The target is a bacterial DUF2007 domain-containing protein, or possibly one domain of it, with this sequence: MAELVRTNDPVAISVVEGLLTSAEIPYEVADRNMSVLDGLIEVIKVRILVPDERAADARELMAEAELGDWLSG

Its binding site is a mostly helical surface, which was paired with a 123-residue nanobody. Binding effects and structures described here were predicted by a model, and none is an experimental finding.

The starting nanobody was: EVQLVESGGGLVKPGGSLRLSCAASGFISSFKNLAWFRQAPGKEREFVSAIRRSGITYYARSVKGRFTISRDNAKNSLYLQMNSLRAEDTAVYYCAAGNTALAYFVYGDADYWGQGTLVTVSS

Co-folded model of the target and the binder:
């Protein structure tokens, strides 16, 4: 699994989920419950992970959708 | 200059449905992004749903599976079908349009806004 986005912003998470769902790219949301429990601390960020073999496609979709500023790395 | 006018708001019981409409005075096909936002009393305006010119749709987690955004370029209109409504959906709903990047648009960096339509979900 490759990290596509790392953020605690629920809007950004929802938009990325919508993009990946529309492109039929499977994904996982890691640390979502930990971030909710630690919301006032904001040390542990939610990660959106995609399969390694789909990571280049996912990054390209993000860039095409003008979401490139949100990409990890 | 484009004007956006929302309609279709009203009082509905929990579990009910409403369809919001947003009529534009200009061509909605000229915008990269169209969206619905909402603002409950005492809260910040929040993103609800967006549709890009390409047809790709996005939903806030709280409404995904219950709300459907759509547009009709021939009628110059944007729609929001709201099903399985809950009390927490009570808010003024705003139509927005723009050509700013989606990453900023979803936080309210839109070129045009409607004046809003009130949706009240109550027993």
């Amino acid at each position: 699994m490759a990290e596509l986005v790392r953020t605690n912003d629920p809007v950004a998470i929802s938009v990325v989920e919508g993009l990946l769902t529309s492109a039929e790219i499977p994904y996982e949301v890691a640390d979502r419950n930990m971030s909710v429990l630690d919301g006032l601390i904001e040390v542990i960020k939610v990660r959106i992970l995609v399969p390694d073999e789909r990571a280049a496609d996912a990054r390209e979709l993000m860039a095409e959708a003008e979401l490139g500023d949100w990409l990890s790395g | 200059e484009v004007q956006l006018v929302e309609s279709g708001g009203g009082l509905v019981k929990p579990g009910g449905s409403l369809r919001l409409s947003c009529a534009a005075s200009g061509f909605i096909s000229s915008f990269k992004n169209l969206a619905w936002f909402r603002q409950a009393p005492g809260k910040e305006r929040e993103f609800v749903s967006a549709i890009r010119r390409s047809g790709i749709t996005y939903y806030a987690r709280s409404v995904k599976g219950r709300f459907t955004i759509s547009r009709d370029n021939a009628k110059n209109s944007l729609y929001l079908q709201m099903n399985s409504l809950r009390a927490e959906d009570t808010a003024v709903y705003y139509c927005a349009a723009g050509n700013t990047a989606l990453a900023y648009f979803v936080y309210g960096d839109a070129d045009y806004w409607g004046q809003g339509t009130l949706v009240t979900v109550s027993s």

Numbering is sequential along each chain, with no antibody scheme, and residues belong to the binder unless assigned to the target. The target's site combines hydrophobic V11, V15, L19, L67 and W70 with small S14, G18 and S22 and acidic D9, E17, E66 and D69.

At the start, framework F47 and CDR3 V106 covered target V11 and V15, while Y107 hydrogen-bonded to target D9. In CDR2, Y58 lay across target V15, G18 and L19, and R52 met target A65. In CDR1, K32 formed a salt bridge with target E66.

The first variant combined I56E in CDR2 with A103K in CDR3, and the pair raised predicted affinity. A103 had rested on target L67 and W70; lysine kept the tryptophan contact and added a salt bridge to target D69. Its long hydrocarbon stem and charged tip suit an aromatic residue beside an acid. E56 sat more firmly against target S22, and the backbone hydrogen bond to target S14 passed from R61 to Y59, although Y104 lost its bond to target D69. Neither substitution could be credited alone, and both entered the working design, the best sequence so far.

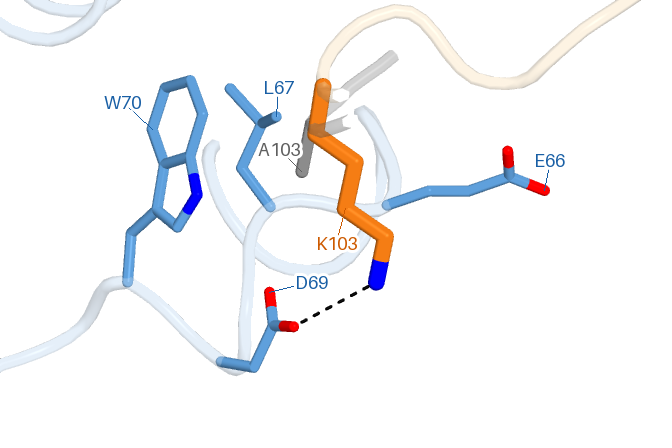
A103K beside target L67, D69 and W70, with the old side chain gray, the new one orange and target residues blue. The close-ups each come from a single predicted structure, whose polar contacts are dashed; the text follows the consensus of the predictions, so the two can differ.

E56I, Y58V and A101P together were predicted to leave affinity about level with the working design. The smaller V58 gave up target G18 and L19 and settled on target S14 and V15, while I56 picked up target L19, perhaps compensating. Position 101 only grazed target E66 either way. The substitutions were not kept.

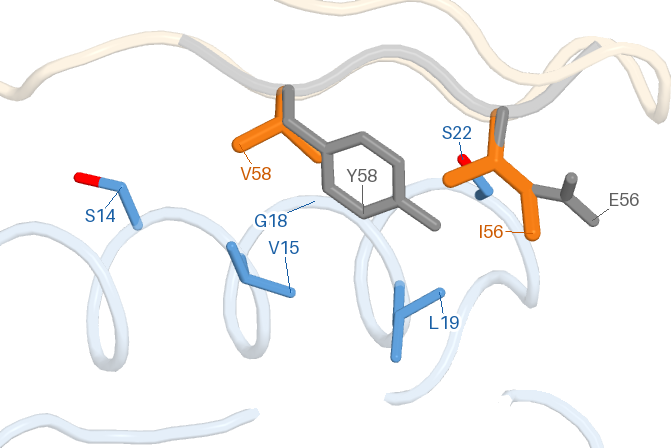
Y58V and E56I near target S14, V15, L19 and S22.

The binder with K103Y and V106F was expected to bind far less avidly than the working design. It could not be placed reliably on the target, so its contacts were unknown. Tyrosine cannot make the salt bridge to target D69, and phenylalanine may have crowded target V11 and V15, but the two effects were not separated.

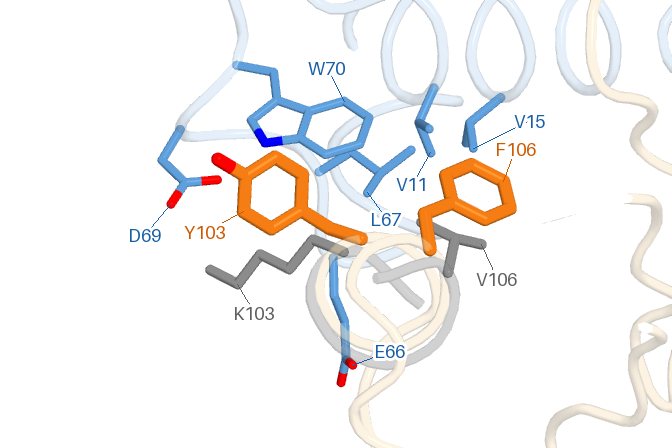
K103Y and V106F laid onto the earlier pose, with target V11, V15, D69 and W70.

With R52F in place, predicted binding fell far below that of the working design. Arginine had leaned on target A65, whereas the variant had no dependable binding geometry. A rigid ring may have fitted poorly where a flexible chain could adapt.

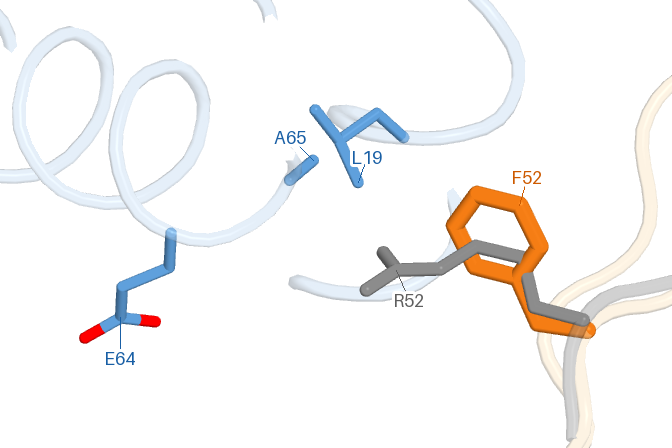
R52F superimposed on the earlier pose, near target L19, E64 and A65.

The predicted consequence of K103V was greatly weakened binding. No trustworthy complex emerged. Short, branched valine has neither the charge to pair with target D69 nor lysine's reach along target W70. Since the starting alanine had allowed a defined interface, valine's shape may have mattered as well as the lost charge.

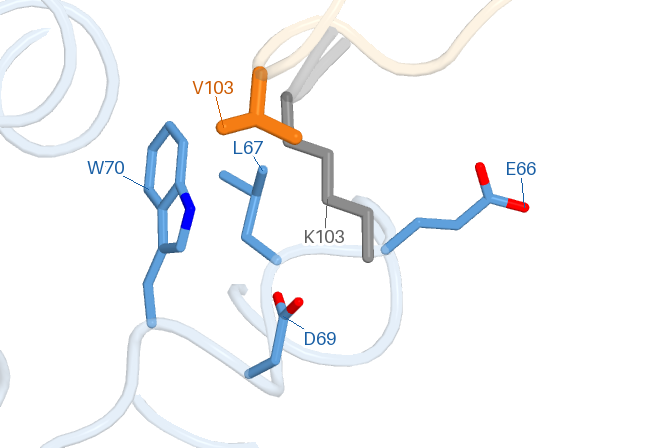
K103V laid onto the earlier pose, beside target L67, D69 and W70.

Next came R52I, Y58N and V106F, which sharply lowered computed affinity. The binder's placement was uncertain, and no single substitution could be blamed. Together they altered the side chains facing target A65 and the patch of target V11, V15 and L19, where polar asparagine would plausibly be a poor partner.

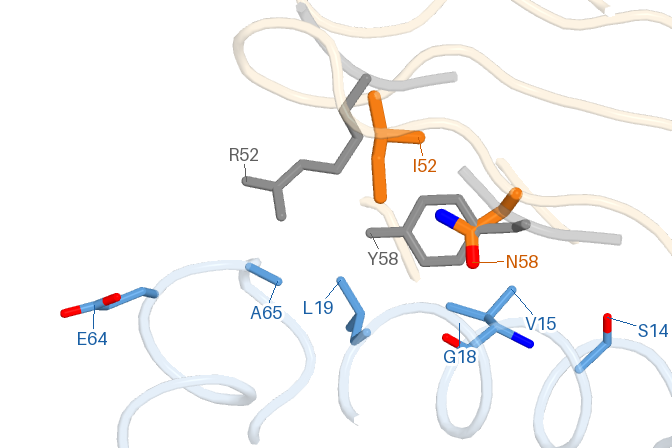
Y58N and R52I with target V15, G18, L19 and A65.

Y59M in CDR2, compared with the working design, was predicted to reduce affinity. Y59 had made a backbone hydrogen bond to target S14, which methionine merely brushed. R61 took over that bond and gained a salt bridge to target E17, evidently without making up the loss. The tyrosine ring may have helped position the local backbone. The first variant remained the working design.

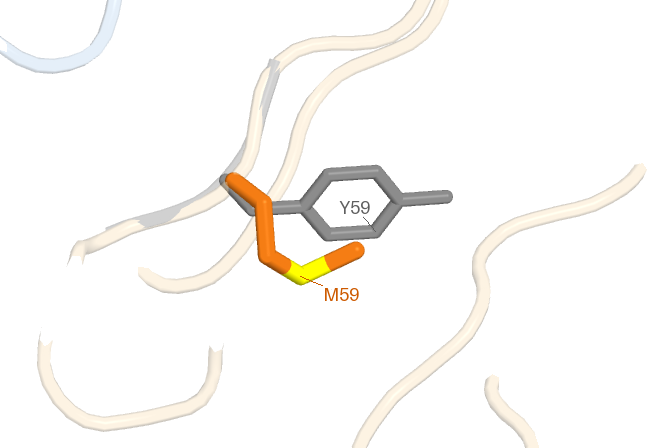
Y59M, with no target residue near enough to be drawn.

The binder with E56P, T57L and Y58I, all in CDR2, was expected to bind far more avidly than the working design. Proline touched target L19 as well as S22, offering a nonpolar ring in place of a charge. Isoleucine sat on target S14 and V15, where tyrosine had stretched from target V15 to L19, and position 57 still hardly reached target G18. Elsewhere, R61 stopped packing against the like-charged target R32 and paired with target E17, and K103 gained target L67. A closer fit along the helix was a likely explanation. All three substitutions were carried forward.

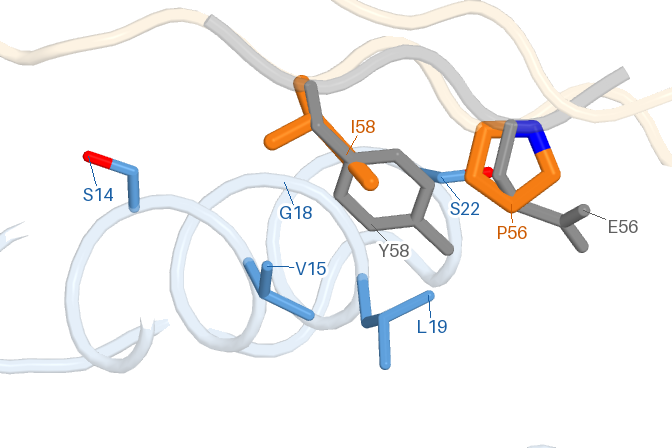
Y58I and E56P beside target S14, V15, L19 and S22.

With I58M, K103W and Y107M in place, the modelled binder badly underperformed the new working design. Its orientation was unresolved. The substitutions removed the groups that bonded to target D69 and D9 and reshaped the side chain on target S14 and V15, and any of these changes could have contributed.

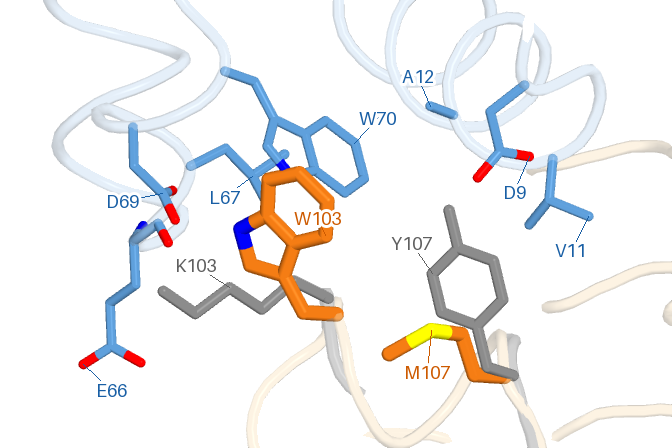
K103W and Y107M overlaid on the earlier pose, with target D9, V11, D69 and W70.

The computed consequence of L102V in CDR3 was much weaker binding. Leucine had reached target V15, but the shorter valine lay against target E66 and L67, and the whole binder shifted. K32 gained a salt bridge to target E66 and R52 a hydrogen bond to the backbone of target E64, while P56 lost target S22 and I58 lost target S14. Leucine's reach probably helped hold the binder in register, something new polar contacts could not replace.

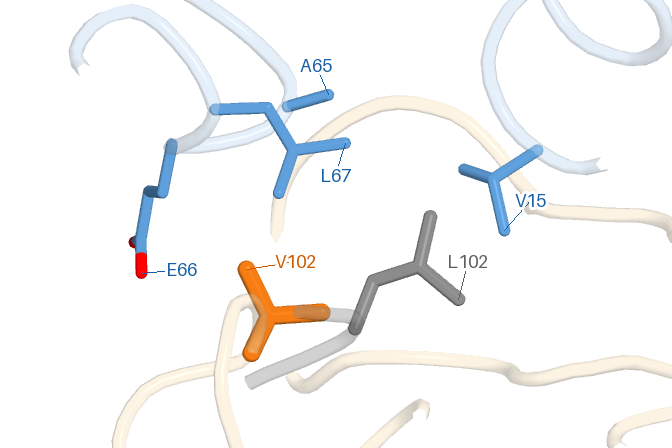
L102V among target V15, A65, E66 and L67.

Pairing P56I with I58V lowered predicted affinity steeply. Both positions kept their partners, target L19 and S22 for the first and target S14 and V15 for the second, so their contacts did not explain the drop. Valine's missing carbon may have loosened the fit, and R61 again pressed against target R32.

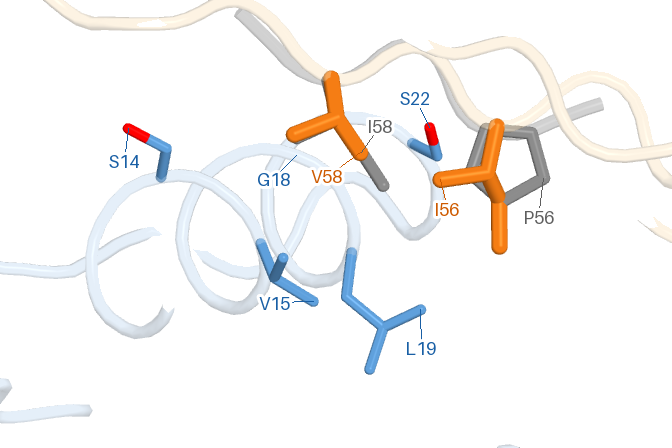
P56I and I58V near target S14, V15, L19 and S22.

P56I, L57T and A101P, compared with the working design, were predicted to roughly preserve affinity. Isoleucine covered target L19 and S22 as proline had. Positions 57 and 101 only skimmed target G18 and E66, respectively, which probably explained their tolerance. The working design stayed as it was.

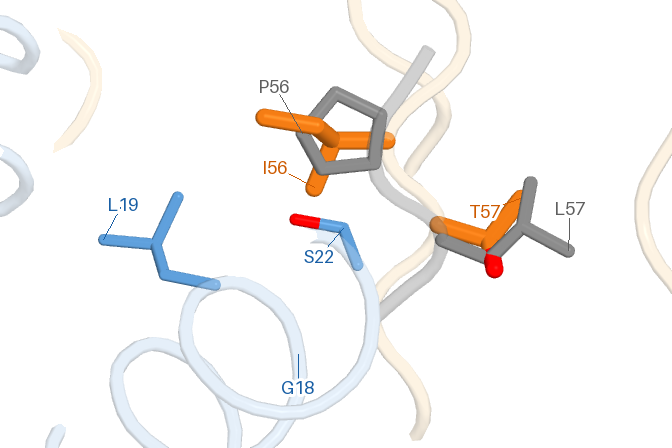
P56I and L57T with target G18, L19 and S22.

The binder with P56I alone was expected to bind about as avidly as the working design. Contacts with target L19 and S22 persisted, and proline was retained. This variant also clarified the earlier pairing of P56I with I58V: because P56I was neutral alone, that loss pointed to valine replacing isoleucine at 58.

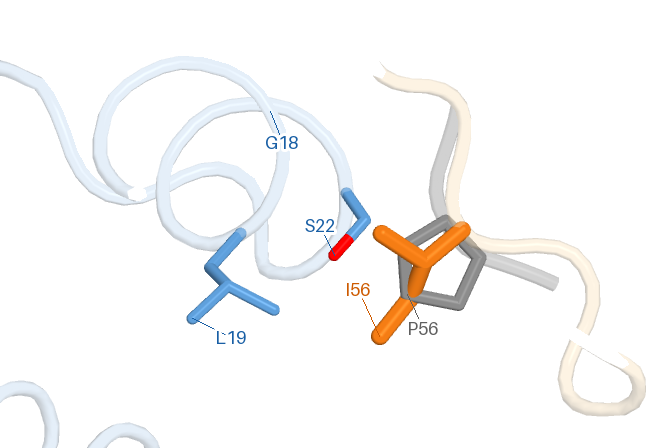
P56I beside target G18, L19 and S22.

With P56L in place, the binder was predicted to fall far short of the working design. Leucine held target L19 but lost target S22. Hydrophobicity alone was apparently insufficient; proline and isoleucine both carry bulk close to the backbone, which may have suited this spot better.

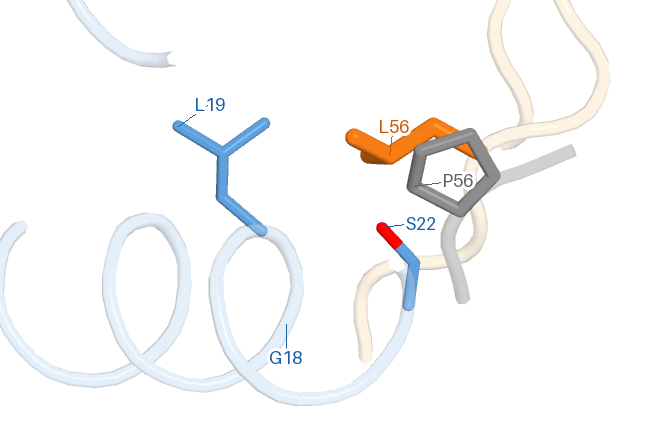
P56L beside target G18, L19 and S22.

The predicted consequence of P56L, I58L and Y59N was severely weakened binding. No reliable arrangement was found for this variant, which altered three residues lining the target helix from S14 to S22. P56L had already been costly alone, so the roles of the other two remained unclear.

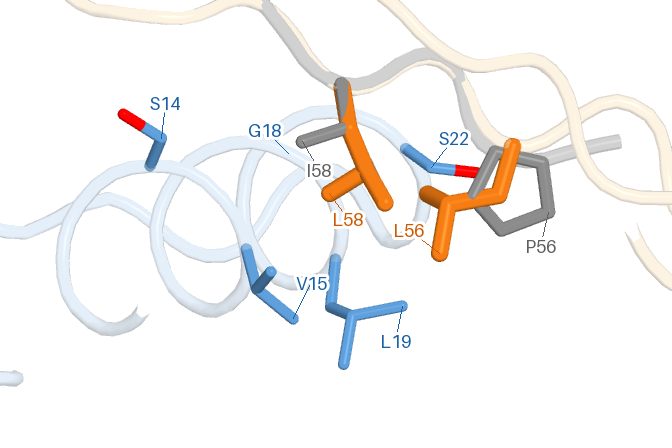
P56L and I58L placed on the earlier pose, with target S14, V15, L19 and S22.

R52L, made on its own, raised predicted affinity. Arginine's contact with target A65 gave way to a glancing touch on target L19, too little to explain the gain. Leucine may have avoided the cost of partly burying a charge while being easier to accommodate than the phenylalanine tried earlier. R52L joined the working design.

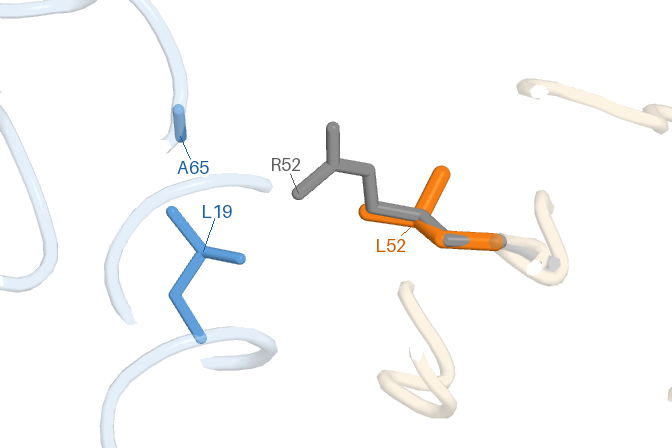
R52L near target L19 and A65.

P56S, I58S and V106F, compared with that design, were predicted to reduce affinity greatly. The complex could not be modelled with confidence. Two serines would offer little nonpolar surface to target V15 and L19, and phenylalanine might crowd target V11. Every variant containing V106F fared poorly, but it was never tested alone.

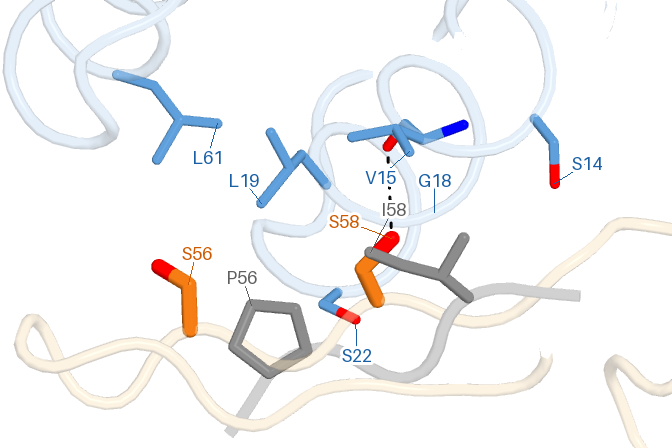
I58S and P56S with target S14, V15, L19 and S22.

The binder with Y59H and Y107M was expected to bind much less avidly than the working design. Histidine preserved the backbone hydrogen bond to target S14. Methionine still touched target V11 but lost tyrosine's packing and hydrogen bond with target D9. That made Y107M the likelier cause, though Y59H could not be excluded.

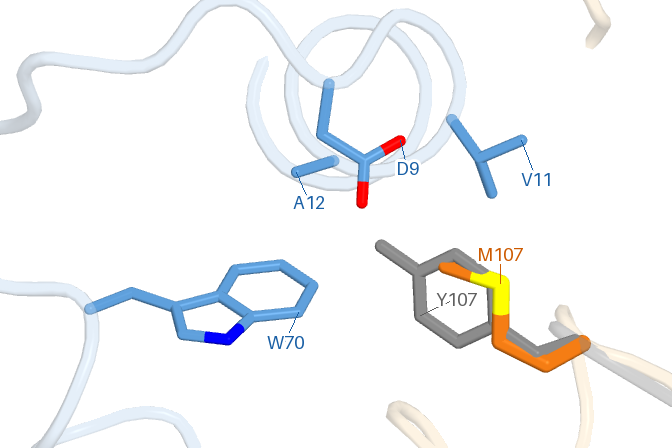
Y107M among target D9, V11, A12 and W70.

With K32H, G55H and K103Y in place, computed binding trailed the working design by a wide margin. Positions 32 and 55 had lightly touched target E66 and S22, and neither histidine made a lasting contact. Y103 still lay on target L67 and W70 but lacked the salt bridge to target D69. I58 and Y59 also lost their hold on target S14, and L102 on target V15, suggesting a disturbance across the interface.

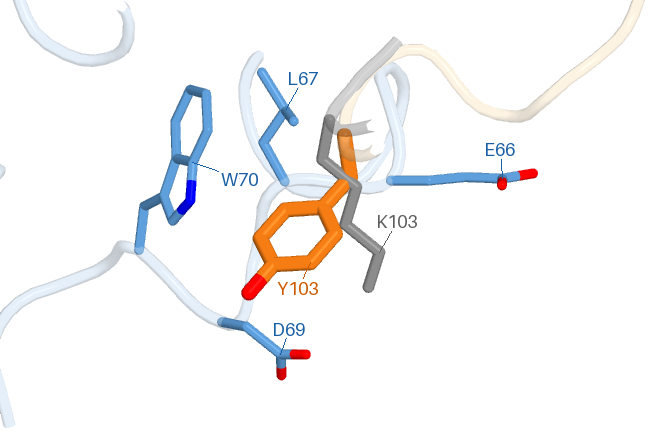
K103Y beside target L67, D69 and W70.

The best design overall carried R52L, I56P, T57L, Y58I and A103K, and was predicted to bind far better than the start, with a confidently modelled interface. Its sequence was: EVQLVESGGGLVKPGGSLRLSCAASGFISSFKNLAWFRQAPGKEREFVSAILRSGPLIYARSVKGRFTISRDNAKNSLYLQMNSLRAEDTAVYYCAAGNTALKYFVYGDADYWGQGTLVTVSS

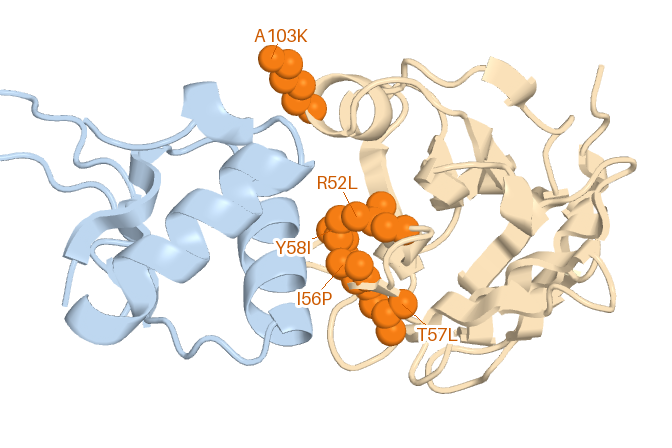
The whole final complex, with the target pale blue, the binder pale orange and side chains that differ from the start as orange spheres.

For this target, the predictions favored closely fitted nonpolar side chains along the helix: I58 on target S14 and V15, proline or isoleucine at 56 on target L19 and S22, and F47, L102 and V106 over the patch of target V11 and V15. Around these they favored lysine at 103, lying on target L67 and W70 while pairing with target D69, tyrosine at 107 to bond with target D9, and tyrosine at 59 with its backbone bond to target S14. Leucine was preferred at 52, while 57 and 101 appeared more forgiving.

The predictions argued against phenylalanine at 52, leucine at 56, methionine at 59, and valine in place of I58, L102 or K103. Aromatic residues at 103 or 106 and methionine at 107 also looked unfavorable, though only in combinations. Even among similar hydrophobic side chains, one carbon or a moved branch could greatly change predicted binding.